# A nanobody against a Roadblock/LAMTOR2 domain-containing protein

The starting design is a nanobody that rests all three CDR loops on a Roadblock/LAMTOR2 domain-containing protein. Every structure and binding effect described here is computed, not measured.

Target: MDEVLKEILRLEHSKGALVVGRDGLVISSVGMVDLDIDTVGALASSTLGTTEVLGEEAKLGKLDQIILQYKDGIALVQIISDEWILFLMGDRSMNIGMARYVIRKVAPKIVESLTKSF

Starting design: QVQLQESGGGLVQAGGSLRLSCTYSGQTYGIFDNGWFRQAPGKERETVATIGVATDKTQYADAVKGRFTISRDNAKDTVYLEMNSLKPEDTAVYYCASRFRTKDYTLAVNWGQGTQVTVSS

A model of the two together, with the target as the first chain:
Amino acid sequence: MDEVLKEILRLEHSKGALVVGRDGLVISSVGMVDLDIDTVGALASSTLGTTEVLGEEAKLGKLDQIILQYKDGIALVQIISDEWILFLMGDRSMNIGMARYVIRKVAPKIVESLTKSF
Amino acid sequence: QVQLQESGGGLVQAGGSLRLSCTYSGQTYGIFDNGWFRQAPGKERETVATIGVATDKTQYADAVKGRFTISRDNAKDTVYLEMNSLKPEDTAVYYCASRFRTKDYTLAVNWGQGTQVTVSS
């Protein structure tokens, strides 16, 4: 799991990544230096839930991804399965297109690891 | 450390029912799913059913679909396996397992000791 998540952090300008459940439980974390990992994970999960409802009310269909641009950084919240969310953050120079590409490449590996780890 | 204890196994006639229980205790930083597994003599351990903590999403092995039901009771820290329409081929040692988060944000698995289920003709 952590090795797969570390692959994401090879993306230039990335700073941290989490795998989080729909209940806000962080099960894997890399690169989240000096952050309250459990709080960030819970907020990512809550943000996703609210954003799903927005999409339903606006008749936009199923949510795929949230992209958040802040003054000093970028965060992506990606649904990777019915149960799991990937949170990725980086500085303002992080290339969103490359981040989405890397996530698409790595997400199946994360889901497979979670499905087969028993 | 999370500790798991199974109960409810025993001898039952074909067509009968049993309910297995798995109670977990000890220090946890979060449990993300639970599962029931079984191992018959001379065979590899196989998945019977799993349930996710966040969504209560269940999955079942084909051999048990429609006959077995996995469920959870968070108030009792307990996972159940309701086994109906039992067949002699269901005879095995049944194990529960939990996947939990460690303090260091890694995923670990813990197993119970197992409970014998024997289904006679």

Numbering is sequential along each chain, not by an antibody scheme. The binder's R101 and Y105 cover target V26 to S29 and make polar contacts with target D38. Binder F32 lies on target L25, I27 and W84, while CDR2 faces the target's acidic D23, D82 and E83. Binder D33, F37, A97, R99 and V109 surround the target's C-terminal F118.

Each mutant is built from and compared with the incumbent, the best design so far. Its substitutions carry forward only if it becomes the incumbent.

## CDR3 and its neighbours

G35A/R99D/L107I removes an arginine that hydrogen-bonds to target S117 and the L114 backbone and lies against F118. Binder G35 and L107 only graze the target. In silico, the combination should lower affinity sharply, and no reliable complex emerges. Reversing the charge near the target's C-terminus is a plausible cause, though it is not tested alone.

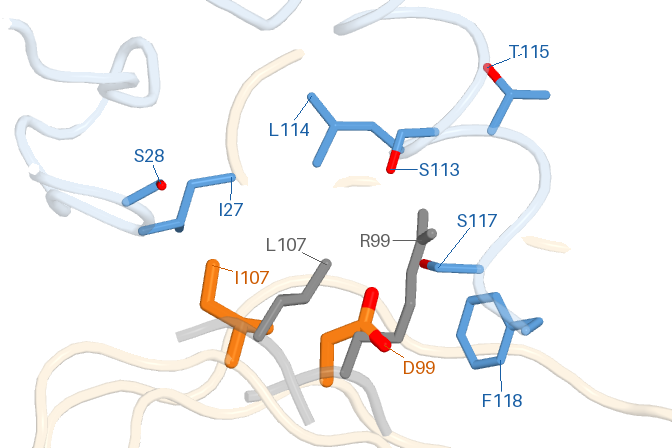
R99D and L107I are overlaid on the earlier pose near target I27, L114, S117 and F118, with old side chains gray, new ones orange and target residues blue. These views use one predicted model apiece and draw its polar contacts as dashes; the text follows the consensus of the predictions, so the two can differ.

F32L/D33L/Y105T alters the contacts of binder F32 with target L25, I27 and W84, and of D33 with target F118. It also replaces the tyrosine that covers target V26, S28, S29 and I37 and hydrogen-bonds to D38. We'd expect binding far weaker than the incumbent's. The binder's placement becomes uncertain, perhaps because two broad rings give way to smaller groups.

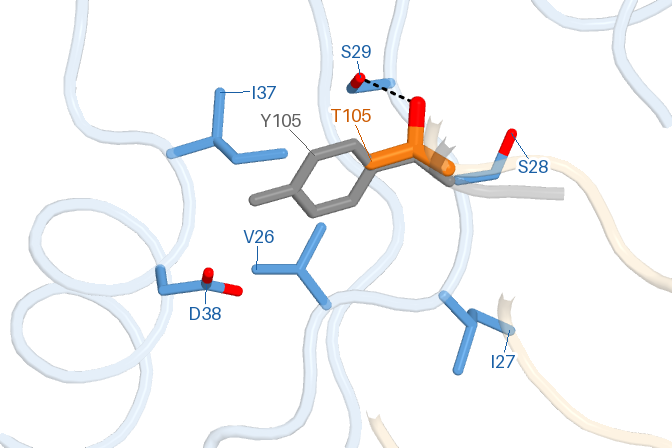
Y105T is shown with target V26 to S29, I37 and D38.

I31L/D33N/Y105W enlarges that same tyrosine, neutralizes the aspartate beside target F118 and changes a light contact with target L25. The mutant is predicted to underperform the incumbent by a wide margin, with no dependable pose. Tryptophan lacks the hydroxyl that suits target D38, so an aromatic ring alone may not suffice.

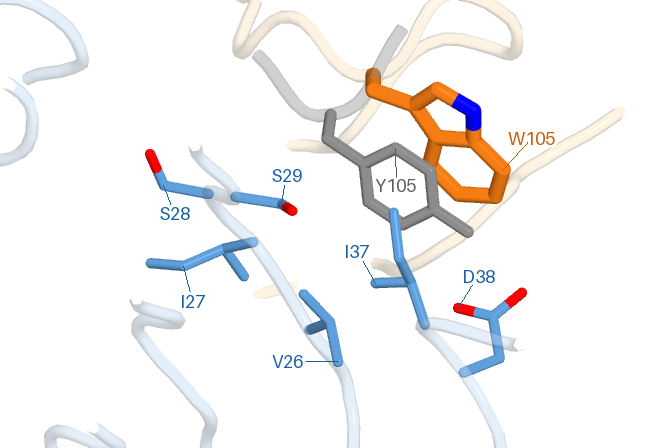
Y105W is overlaid on the earlier pose beside target V26, I37 and D38.

D33F/N34L/V109Y changes two residues resting on target F118 and one, N34, that brushes it. The modelled variant loses much of its affinity and has no settled orientation. The added rings could crowd the space that F118 occupies.

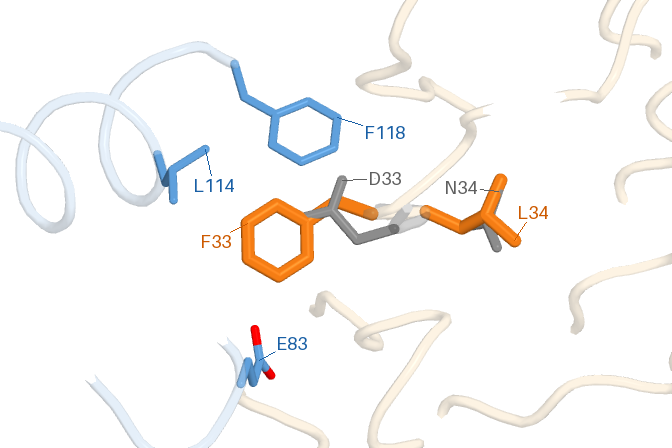
D33F and N34L are overlaid on the earlier pose near target E83, L114 and F118.

V109Q changes only the valine against target F118. In silico, it should greatly lower affinity. No trustworthy pose remains, but both glutamine here and tyrosine before are larger and more polar than valine, suggesting that the position needs a compact, nonpolar group.

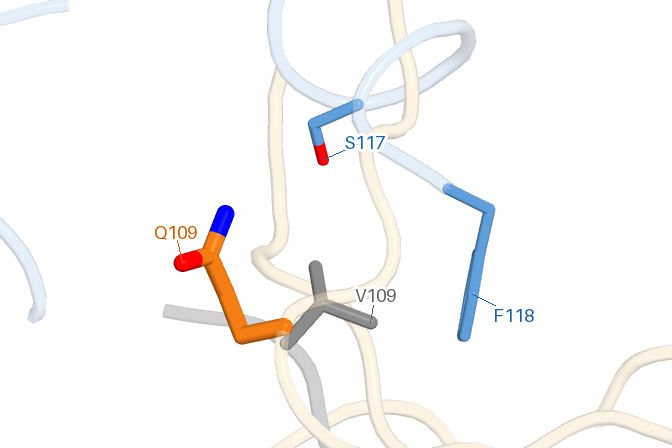
V109Q is overlaid on the earlier pose beside target S117 and F118.

G30Y/T55R/R101K replaces a glycine grazing target L25, a threonine against target E83, and an arginine that links target D38 with the V26 backbone. We'd expect binding much weaker than the incumbent's. The complex is poorly defined. Lysine keeps the charge but may be unable to reach both partners as arginine's forked head does, and the other substitutions may also contribute.

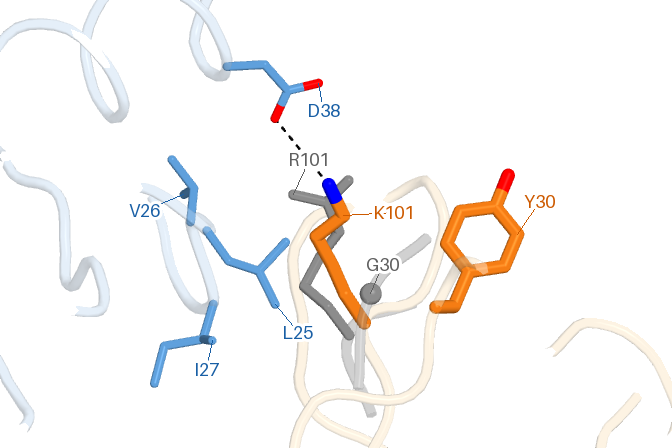
R101K and G30Y are shown with target L25, V26, I27 and D38.

## CDR1, CDR2 and the acidic patches

D33R reverses the charge of a residue lying against target F118. The mutant is predicted to outperform the incumbent by a wide margin, and takes its place. R33 keeps the F118 contact and adds a salt bridge to target E83. Binder R99 trades its bond to the target S117 side chain for bonds to the S113 and S117 backbone. A long, positive hydrogen-bond donor probably suits this region of acids and carbonyls better than aspartate.

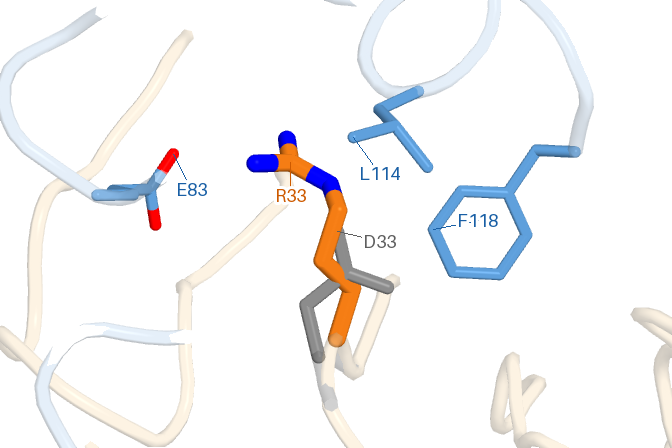
D33R is shown with target E83, L114 and F118.

G30L/G52F/A54S replaces glycines that skim target L25 and E83, respectively, and an alanine against target D23. The variant gains predicted affinity and becomes the incumbent. F52 now lies on target E83 and W84, while L30 and S54 touch what their predecessors did, and binder F32 loses a contact with target L114. The new ring is the likeliest contributor, although its effect is not isolated.

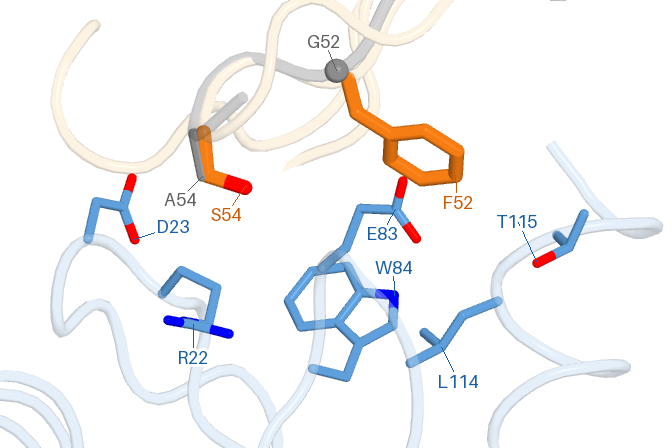
G52F and A54S are shown with target D23, E83 and W84.

R33D/F52G/T55S restores two starting residues and trims the threonine beside target E83. In the incumbent, R33 now hydrogen-bonds to the backbone of target L114, T115 and S117, and F52 covers target E83 and W84. In silico, these substitutions should lower affinity. S55 gains a hydrogen bond to E83, which apparently cannot repay the lost backbone bonds and ring packing.

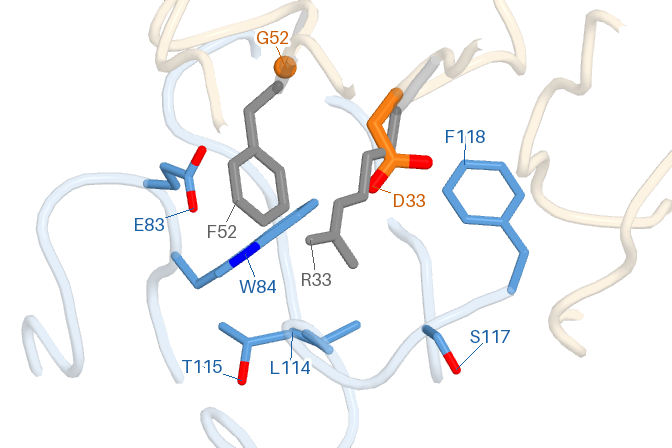
R33D and F52G are shown with target E83, W84, L114, T115, S117 and F118.

N34D/F52S/R101L changes a marginal neighbour of target F118, the ring on target E83 and W84, and the arginine paired with target D38. We'd expect binding far weaker than the incumbent's. No credible pose results. Leucine cannot form a salt bridge and serine offers little packing surface, so either could be responsible.

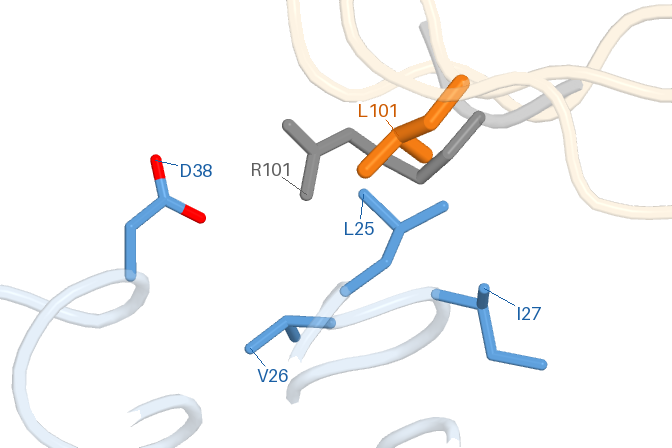
R101L is overlaid on the earlier pose near target V26, I27 and D38.

K57R exchanges the lysine that forms a salt bridge with target D82. The mutant is predicted to perform about like the incumbent, which stays. R57 pairs with target E83 instead, and binder T55 gains a hydrogen bond to that residue. One acidic partner seems about as good as the other.

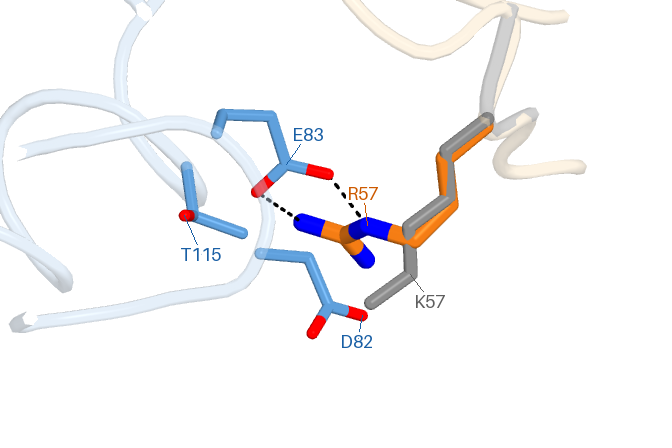
K57R is shown with target D82, E83 and T115.

## Binder Y105 and the target strand

N34K/F52L/Y105I alters the light contact with target F118 and makes two rings aliphatic. F52 rests on target E83 and W84, while Y105 touches target V26 and I37 and bonds to D38. The variant loses a great deal of computed affinity and cannot be placed reliably. Hydrophobicity alone may not replace a flat ring or its hydroxyl.

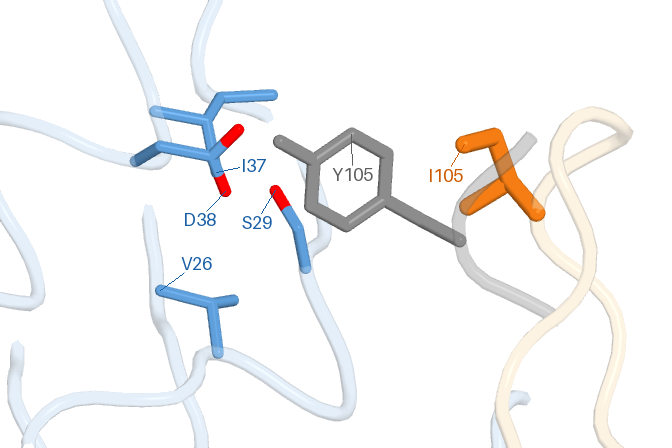
Y105I is overlaid on the earlier pose beside target V26, S29, I37 and D38.

F32L/F52Y/Y105V changes those same rings along with F32, which lies on target I27 and W84. In silico, affinity should fall steeply. With no firm pose, contacts cannot explain the result, though valine shares isoleucine's inability to offer target D38 a side-chain hydrogen bond.

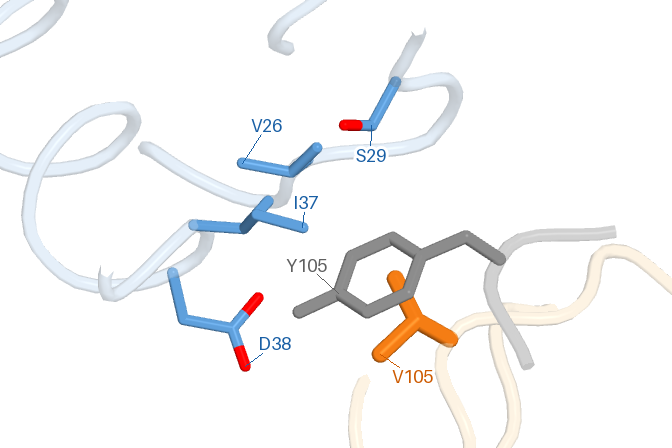
Y105V is overlaid on the earlier pose near target V26, S29, I37 and D38.

N34L/T50F/Y105G removes the tyrosine side chain from target V26, I37 and D38, and changes two neighbours of target F118, of which T50 makes the firmer contact. We'd expect much weaker binding than the incumbent's. The arrangement is again uncertain. A gap at position 105 and crowding at position 50 are both possible causes.

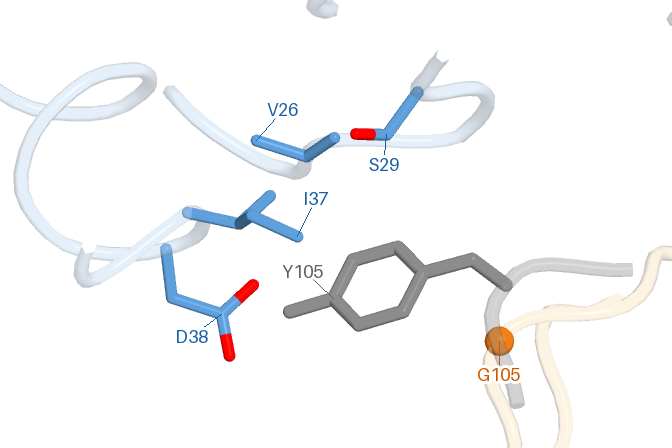
Y105G is overlaid on the earlier pose with target V26, S29, I37 and D38.

## Binder R99 and the target's C-terminus

S54R/R99Y/V109H replaces a serine against target D23 and two residues against target F118, including the arginine bonded to the target's S113 and S117 backbone. The mutant is predicted to fall far short of the incumbent, without a convincing pose. Tyrosine probably cannot reproduce those bonds, and histidine, like glutamine earlier, brings bulk and polarity to position 109.

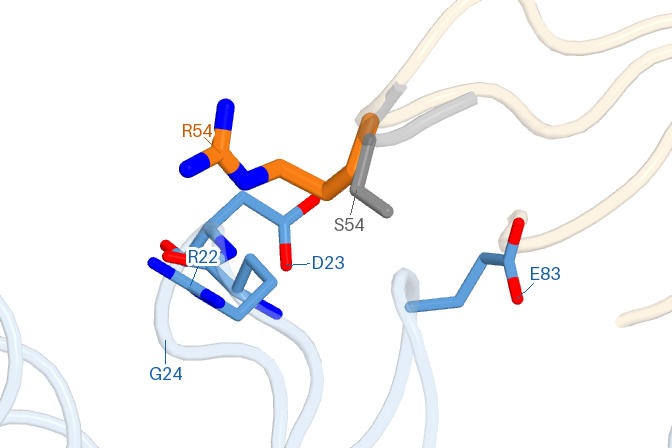
S54R is overlaid on the earlier pose near target R22, D23, G24 and E83.

L30I/T55I/R99H changes that arginine together with residues grazing target L25 and resting on target E83. The modelled variant loses much of its affinity, and its position is unresolved. Histidine is shorter and mostly neutral, so it may fail to hold the target's backbone carbonyls.

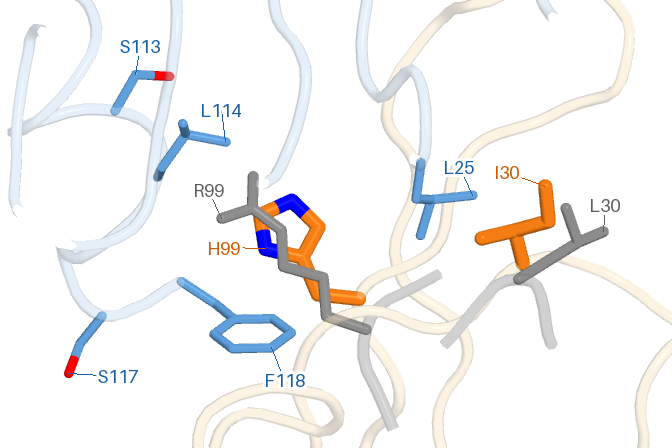
R99H and L30I are shown with target L25, S113, S117 and F118.

F32L/R33V/R99M replaces the ring on target I27 and W84 and both arginines bonded to the target's C-terminal backbone. In silico, it should lower affinity greatly. L32 touches target L25, I27 and W84, and V33 and M99 still meet target F118, but the backbone bonds vanish. Binder T50 and L107 also lose their packing on target F118 and I27, respectively. Nonpolar contact appears insufficient to replace the arginines' hydrogen bonds.

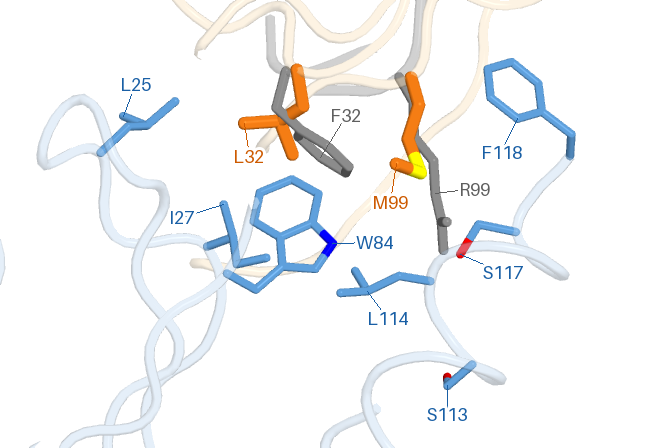
R99M and F32L are shown with target I27, W84, S113, S117 and F118.

## CDR2 and the far side of CDR3

K57R/K103S/L107P changes the lysine paired with target D82, a lysine with no lasting target contact, and a leucine against target I27. We'd expect binding stronger than the incumbent's, and the mutant replaces it. R57 forms a salt bridge with target E83, T55 hydrogen-bonds to it, and P107 only skims target I27 and L114. Binder F32 and F52 gain contacts with target L114 and T115, respectively. Since K57R alone changes little, the CDR3 substitutions or the combination probably matter, perhaps through proline stiffening the loop.

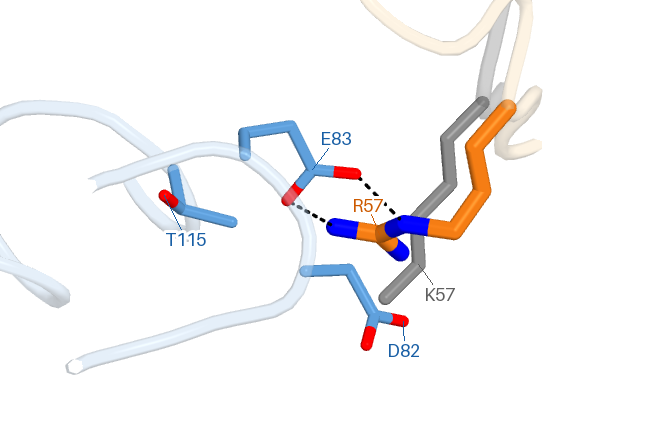
K57R is shown beside target D82, E83 and T115.

T50I/Y105R/P107I replaces the threonine on target F118, the tyrosine spanning target V26, S28, S29, I37 and D38, and the proline skimming target I27 and L114. The mutant is predicted to underperform the incumbent severely, with no reliable pose. Arginine could in principle pair with D38, but may fit this surface less well than tyrosine's ring.

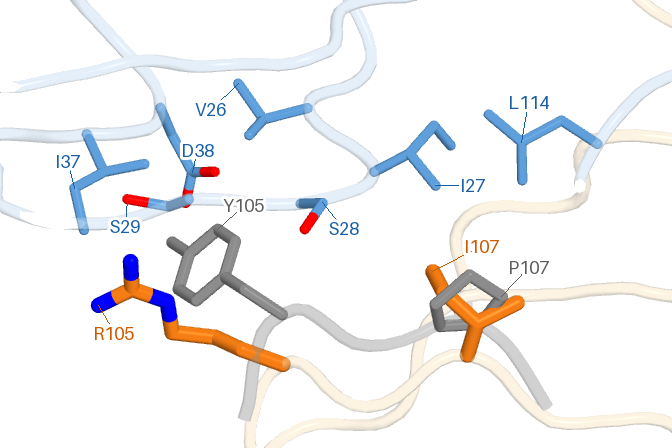
Y105R and P107I are overlaid on the earlier pose near target V26 to S29, I37, D38 and L114.

## The whole interface

The best design carries G30L/D33R/G52F/A54S/K57R/K103S/L107P. It is predicted to bind far better than the start, through a confidently modelled interface.

Final design: QVQLQESGGGLVQAGGSLRLSCTYSGQTYLIFRNGWFRQAPGKERETVATIFVSTDRTQYADAVKGRFTISRDNAKDTVYLEMNSLKPEDTAVYYCASRFRTSDYTPAVNWGQGTQVTVSS

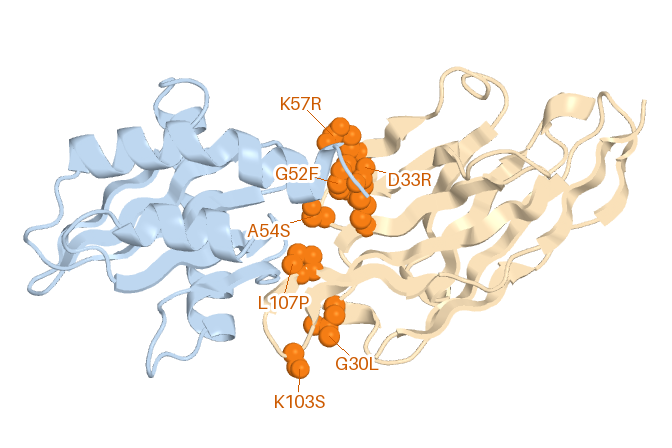
The final complex has the target in pale blue and the binder in pale orange, with side chains that differ from the start as orange spheres.

The predictions favor arginines at binder positions 33 and 99, donating hydrogen bonds to the target's C-terminal backbone, with D33R the only gain traced to a single substitution. Around target F118, they favor keeping binder F37 and the compact T50, A97 and V109. Near target E83, they favor phenylalanine at binder position 52 and accept lysine or arginine at 57. Across the target strand and D38, they favor retaining binder F32, R101 and Y105, although that evidence comes entirely from combined substitutions.

The changes to avoid, by these predictions, are an acid at binder position 33, a larger polar group at 109, and replacement of R99, R101 or Y105, even by a chemically similar residue.